The target, a FlgN family protein from Bacillaceae: MSIDHITVVLERLVQVHQSLLQLSLTKTELLKKGAIEEVQRILKNEQKHIQAIDKLEKERLKAVDQWAAKFGLTDDQKNVTTLLEKVEDDRERDQLEQVSTELAKVLVDLKAQENLNQELTEQSLQFVQMNLDLLSPTIEQVNYGNKRNQDDPQSKRSTFDSKA

The starting design, an 88-residue minibinder: MSKILKKFLKILLKFLSKYLPESILKEIEKKFKEYGGSGNLFDILELNKDIIDYLKKENVPKEIIKEMKEALKKFVKEELEDILKNSI

Backbone model:
């Protein structure tokens, strides 16, 4: 009902999103290492954070509705800009503005980091497909000429026995 | 052995058991058990190279080796696509 309750819920949302950002940063390093099993564990932990965010978003909407009822606000007016205009206490308004700015920043950072993680995963897909098509990077780099000669290099011919 | 290496081994043995004797299958299992890597994508490619080299030494027909490589490609593609699908 008070603006302080809305501010507390927003602070909790910042904390959960900051935790998601840390998981996203860890996921980036795991993707660079090709540690896809560990990435899959990160994804499970992300689901727990998403559940917490869903619950906090419902709490935020309820707190905003209860506070806004005394001003007769329409659904279109139930936004941070309108809340900041209606809060008369300078300290409460500054706290609401600060936490709202923090939430917006972490959301931007999280989105950017997740876009990078998507790019790295797609690059890993391309890398594996290319290397399996060429046998493997190690085999292809060493045995490049042998592969080109034919589709059956091992059982049919000893044509290069003096060289192998 | 990591969960992803266990999945890879299971798929590989299910496929190769149709064509290859138990002695070869047991040697492949031994290579997986002795492999000291973490099971990341680079480890999977390295282990696949070792298995291909072994199968060539045992004169396994190239068509079987080719189908094995396609099965591995499908396996890794599915694992990475699952990551993309479940991204936040």
């Amino acid at each position: 009902m008070s603006i302080d309750h809305i501010t507390v819920v927003l602070e909790r949302l910042v904390q959960v999103h900051q935790s998601l950002l840390q998981l996203s940063l860890t996921k980036t390093e795991l993707l660079k290492k090709g540690a896809i099993e560990e990435v899959q564990r990160i994804l499970k932990n992300e689901q727990k954070h998403i559940q917490a965010i869903d619950k906090l978003e419902k709490e935020r909407l309820k707190a905003v509705d209860q506070w806004a009822a005394k001003f007769g606000l329409t659904d279109d007016q139930k936004n941070v800009t309108t809340l900041l205009e209606k809060v008369e206490d300078d300290r409460e308004r500054d706290q609401l503005e600060q936490v709202s700015t923090e939430l917006a920043k972490v959301l931007v950072d999280l989105k950017a980091q997740e876009n990078l993680n998507q790019e790295l995963t797609e690059q890993s897909l391309q890398f594996v497909q290319m290397n399996l098509d060429l046998l493997s990077p190690t085999i292809e780099q060493v045995n490049y000429g042998n592969k080109r000669n034919q589709d059956d290099p091992q059982s049919k011919r000893s044509t290069f026995d003096s060289k192998a | 052995m990591s969960k992803i290496l266990k999945k890879f081994l299971k798929i590989l043995l299910k496929f190769l058991s149709k064509y290859l004797p138990e002695s070869i299958l047991k040697e492949i299992e031994k290579k997986f058990k002795e492999y000291g890597g973490s099971g990341n994508l680079f480890d999977i490619l390295e282990l696949n190279k070792d298995i291909i080299d072994y199968l060539k030494k045992e004169n396994v027909p190239k068509e079987i080796i080719k189908e094995m490589k396609e099965a591995l490609k499908k396996f890794v593609k599915e694992e990475l696509e699952d990551i993309l699908k479940n991204s936040i």

In the starting model, the binder's third and fourth helices lie against a largely hydrophobic stretch of the target, from T121 to L135. Binder L41 and I83 meet the neighboring surface around target I36, and the terminal I88 reaches target L20 and I50. All structures and outcomes here are computational, with a predicted interface rather than an assay deciding each comparison.

## Variant 1: K69Y + L84M

K69Y + L84M underperforms the starting design in silico. On the binder's fourth helix, tyrosine 69 keeps target L135, hydrogen bonds to its backbone and adds L132 and S136. However, methionine 84 loses target Q118, and binder L45 leaves target F127, which may outweigh those gains.

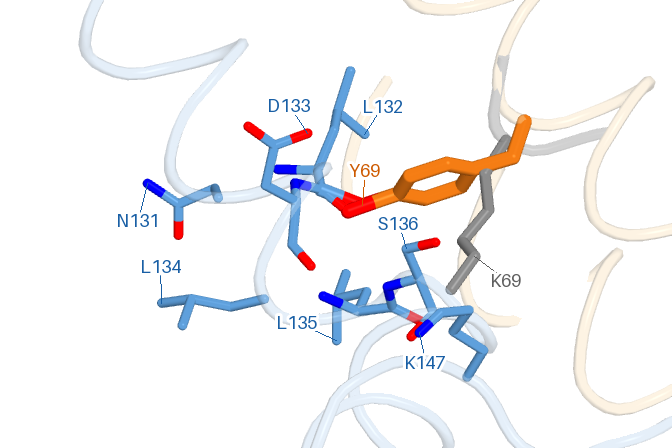
K69Y near target L132, L135 and S136, with the old side chain gray, the new one orange and target residues blue. In every panel, a dashed line is a polar contact in that particular model; some don't hold up in repeat predictions, and the text doesn't count them.

## Variant 2: V60F + I88K

V60F + I88K is predicted to diminish binding sharply, leaving no reliable pose. Binder V60, in a loop, has no steady target contact, whereas I88 nestles among target L20, E46, I50, L110 and E114. A charge plausibly suits those hydrophobic side chains poorly, though the bulky phenylalanine may contribute.

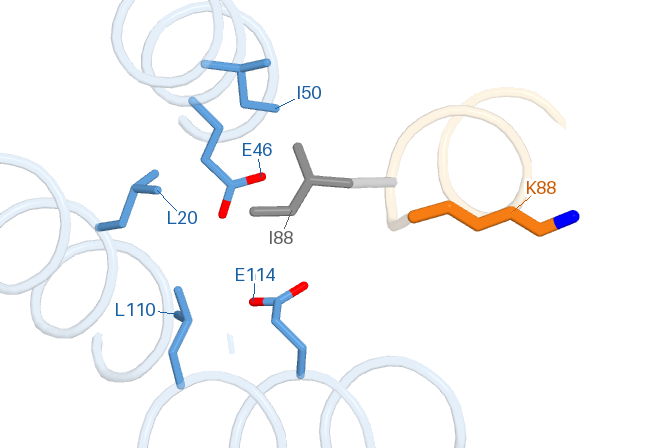
I88K with target L20, E46, I50, L110 and E114.

## Variant 3: L41A + P61D

With L41A + P61D, predicted affinity is far lower, and the model cannot place the binder confidently. L41, on the binder's third helix, rests against target G34, I36 and V128, a gap alanine is probably too small to fill. Binder P61 has no stable contact, but replacing it could loosen its loop.

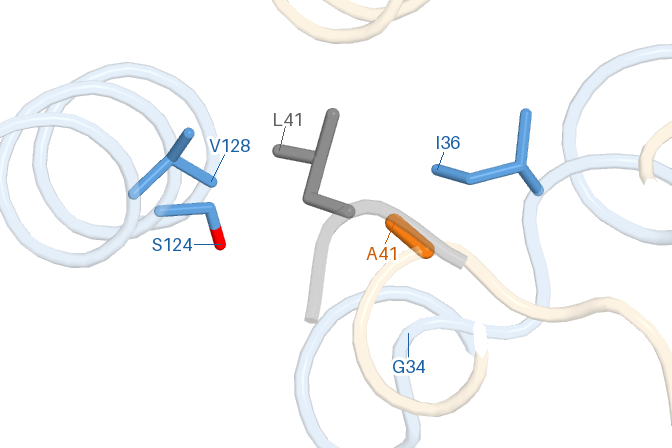
L41A with target G34, I36, S124 and V128.

## Variant 4: L72Q + K77A

L72Q + K77A is computed to be unfavorable. Both fourth-helix positions originally cover target leucines, L72 on L132 and K77 on L125. The polar glutamine and short alanine only graze them, and the binder shifts, suggesting that this nonpolar contact helps seat the helix.

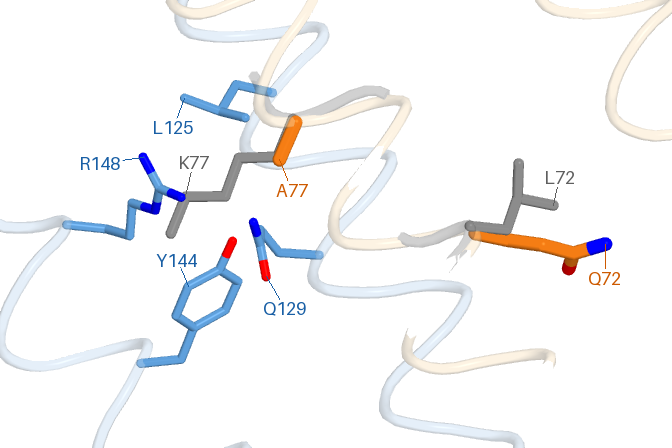
K77A and L72Q with target L125, Q129, Y144 and R148, the old binder laid onto the new pose.

## Variant 5: L45P + L72Y + L80A

L45P + L72Y + L80A underperforms badly in silico, with no dependable pose. Binder L45 normally meets target F127, N131 and L132, L72 meets L132, and L80 meets T121, S124 and L125. Proline may distort the third helix, tyrosine may crowd the interface and alanine may leave a cavity; these effects cannot be separated.

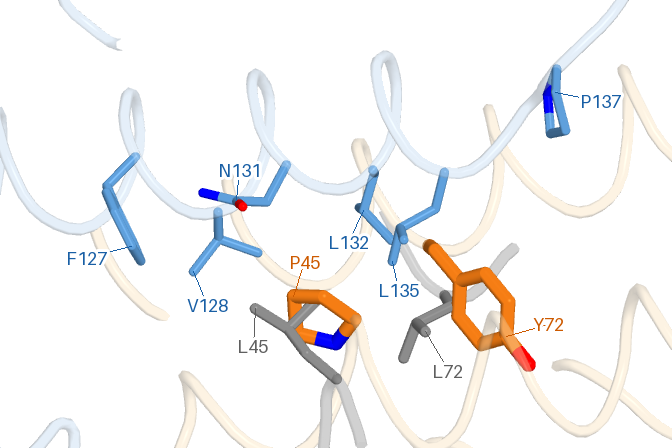
L45P and L72Y near target F127, V128, N131, L132 and L135.

## Variant 6: K56I + L84N

K56I + L84N is predicted to boost binding and becomes the running best. On the binder's third helix, a lysine with no steady partner gives way to an isoleucine touching target I139, plausibly extending the hydrophobic interface. Asparagine 84 keeps target Q118 and T121 but loses E122, while binder S87 gains a hydrogen bond to target K27.

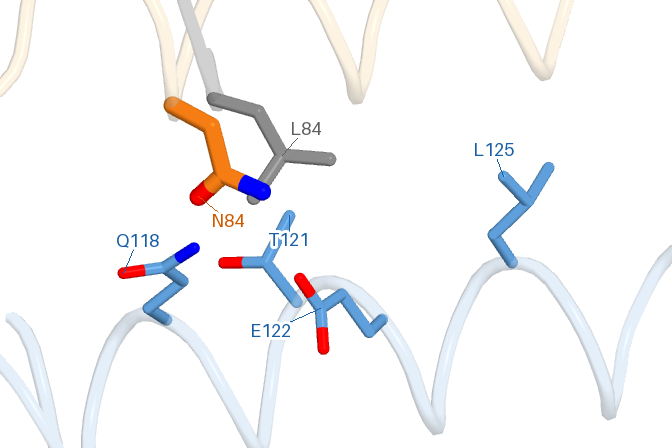
L84N with target Q118, T121, E122 and L125.

## Variant 7: I83F + S87Y

Predicted affinity is much lower for I83F + S87Y. Phenylalanine 83 keeps target I36, V39 and L43 and adds L31, Q40 and T121. In the binder's tail, tyrosine 87 trades the bond to target K27 for contact with E46 and I50, both of which binder I88 loses as the pose shifts. The larger rings seem to displace an existing fit.

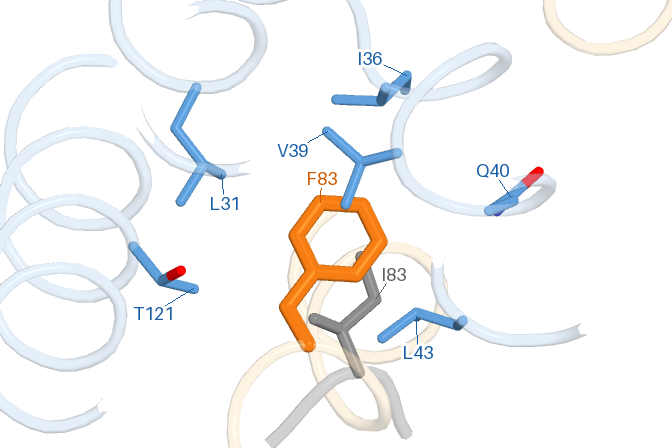
I83F with target L31, I36, V39, Q40, L43 and T121.

## Variant 8: L80K + I88S

L80K + I88S is computed to be strongly unfavorable, and no credible pose emerges. Binder L80 had covered target I36, T121, S124 and L125, while I88 occupied the pocket by target L20 and I50. Charged and polar replacements likely remove hydrophobic support at both places.

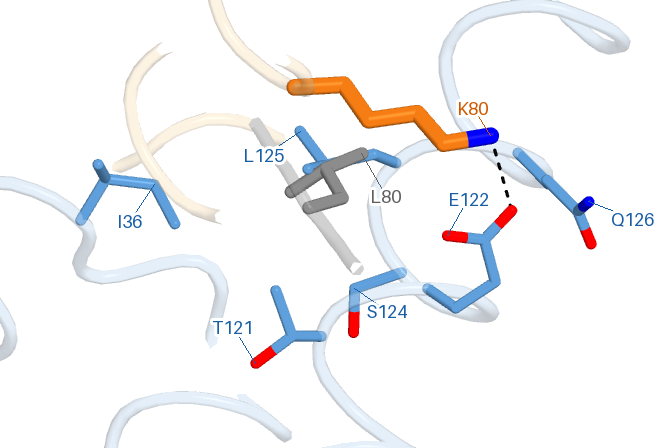
L80K near target I36, T121, S124 and L125.

## Variant 9: I56L + E70D + K77I

I56L + E70D + K77I underperforms the running best in silico. Leucine 56 loses target I139, hinting that side-chain shape matters there. Aspartate 70 no longer sits near the like-charged target D133, and isoleucine 77 keeps target L125. Any benefit may be offset by losses elsewhere, including binder S87's bond to target K27.

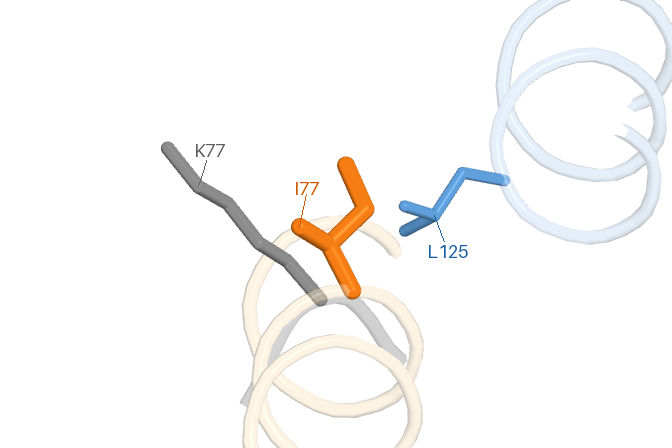
K77I with target L125, the old binder laid onto the new pose.

## Variant 10: N48A + V76L

Predicted affinity is higher with N48A + V76L, and both substitutions carry forward. Alanine 48, on the third helix, only brushes target L132 and L135, where asparagine had pressed against L132. Leucine 76, on the fourth, keeps valine's partner, target V128. Less buried polarity or a snugger fit could help, but the contacts offer no clear explanation.

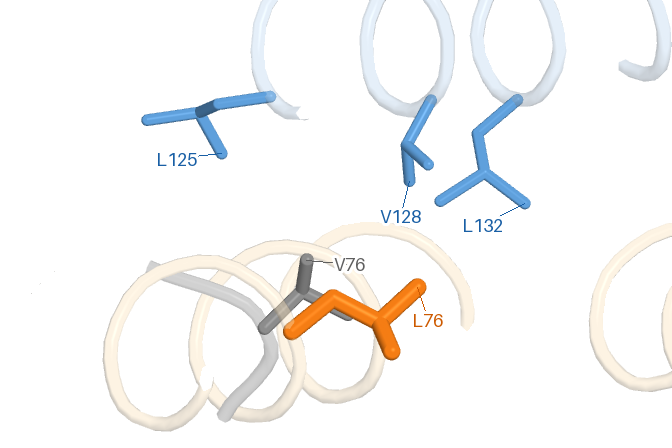
V76L with target L125, V128 and L132.

## Variant 11: I52V + I88V

I52V + I88V leaves predicted binding about the same, so the running best stands. Valine 52, on the third helix, still touches target L135, and valine 88 retains its pocket contacts apart from target L110. Both sites appear to tolerate a smaller branched hydrophobic residue.

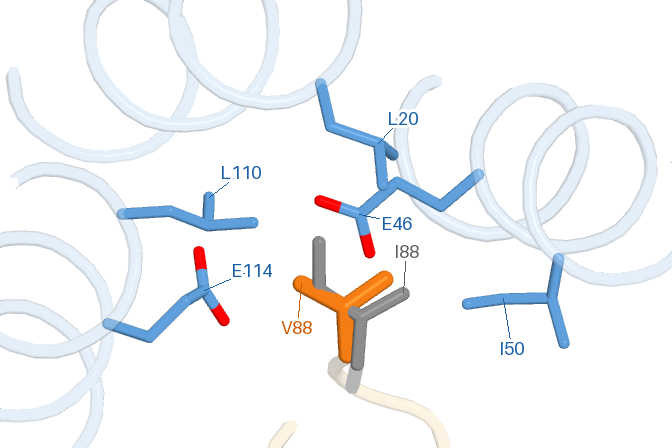
I88V with target L20, E46, I50, L110 and E114.

## Variant 12: F42E + K69V + K77E

F42E + K69V + K77E outperforms the running best in silico and replaces it. Glutamate 77 stays on target L125 and adds a hydrogen bond to Q129. Valine 69 exchanges lysine's hydrogen bonds to the target backbone for nonpolar contact with L132. Glutamate 42, on the third helix, gives up target K33 and G34 and only skims F127, so the aromatic ring seems dispensable here. No single substitution can be credited.

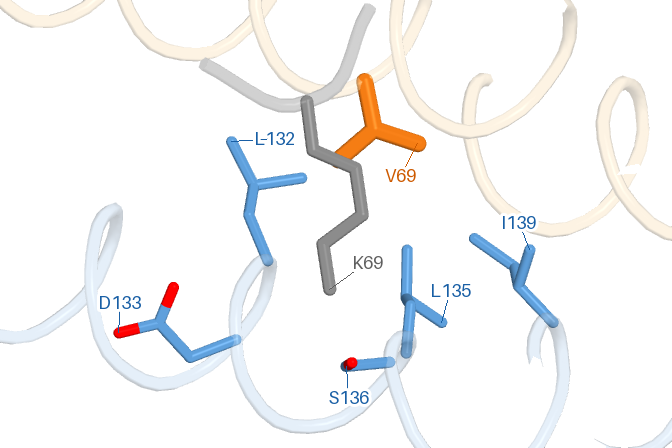
K69V near target L132, D133, L135, S136 and I139.

## Variant 13: N40H + I88N

N40H + I88N is predicted to diminish binding. Histidine 40, in a binder loop, keeps target G34 and A35 and adds a hydrogen bond to K33's backbone. Asparagine 88 loses steady contact with the target, the likelier cause, since a polar amide is a poor match for the pocket's leucines and isoleucine.

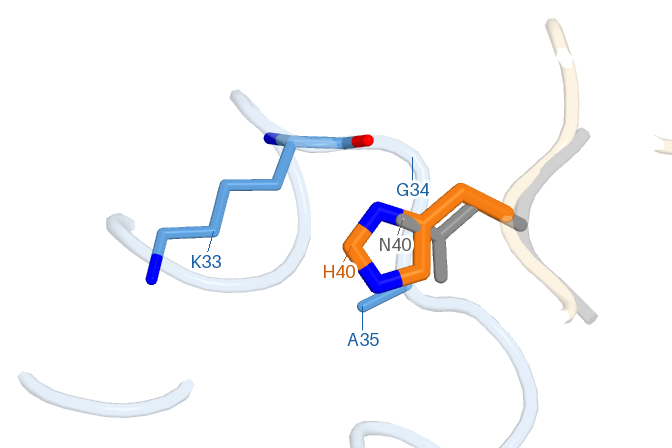
N40H with target K33, G34 and A35.

## Variant 14: K49I + E77D

For K49I + E77D, predicted affinity is far lower. Isoleucine 49, on the third helix, keeps target L135 but cannot make lysine's hydrogen bond to N131. The shorter aspartate 77 hardly reaches target L125 or Q129, and binder K73 also loses Q129. Reach and hydrogen bonding may both matter here.

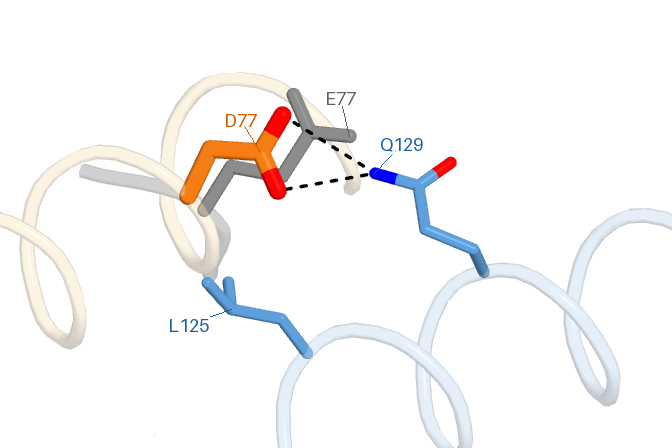
E77D with target L125 and Q129.

## Variant 15: L45T + K66R + I83E

L45T + K66R + I83E is computed to be highly unfavorable. Threonine 45 loses target L132, and glutamate 83 abandons target I36, V39, L43 and T121 as the pose shifts. Arginine 66, on the fourth helix, keeps the salt bridge to target E140 but loses I139. Lost hydrophobic contact is the probable cost.

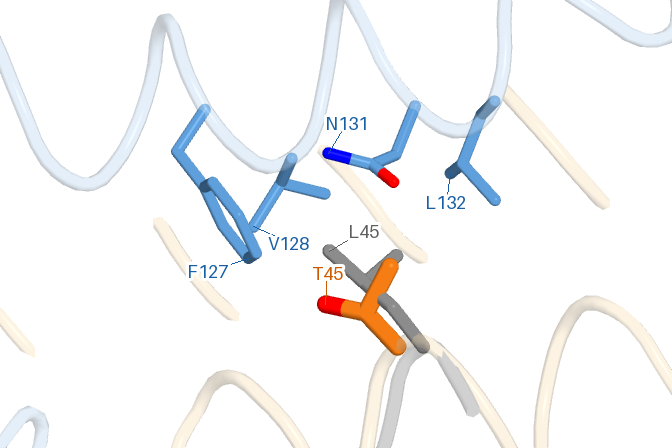
L45T with target F127, V128, N131 and L132.

## Variant 16: I65M + N84K

I65M + N84K is predicted to boost binding and is kept. On the fourth helix, methionine 65 preserves contact with target I139, while lysine 84 retains target T121 and adds a salt bridge to E122. That charge pairing may help, as may binder K62's new contacts with target I139 and E140.

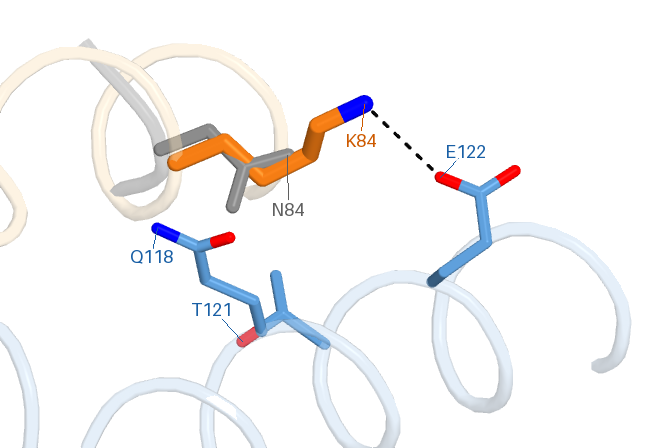
N84K with target Q118, T121 and E122.

## What the target favors

Variant 16 is the best overall, far outperforming the start in silico with a confidently predicted interface. It carries F42E + N48A + K56I + I65M + K69V + V76L + K77E + L84K.

Final sequence: MSKILKKFLKILLKFLSKYLPESILKEIEKKFKEYGGSGNLEDILELAKDIIDYLIKENVPKEIMKEMVEALKKFLEEELEDIKKNSI

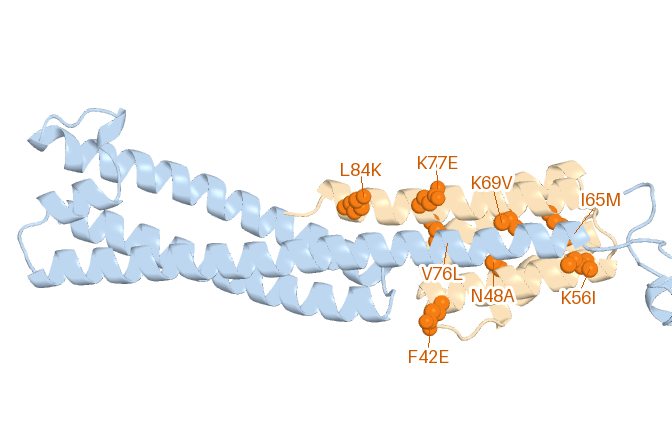
The final complex, with the target pale blue, the binder pale orange and side chains that differ from the start as orange spheres.

Since substitutions came in groups, each position's preference is an inference. The predictions favor aliphatic side chains at binder positions 41, 45, 72, 76, 80 and 83, covering the surface around target I36, L125, V128 and L132. Isoleucine or valine suits binder 88, beside target L20 and I50, and hydrophobic residues at 56 and 65 extend the interface toward target I139 and V142.

Around that core, the models favor long charged side chains with matching partners: binder E77 with target Q129, K84 with E122, K73 with D133 and K66 with E140. They disfavor polar or much smaller residues in the core, a shortened side chain at 77, and paired aromatics at 83 and 87, where added bulk appears to disturb the fit.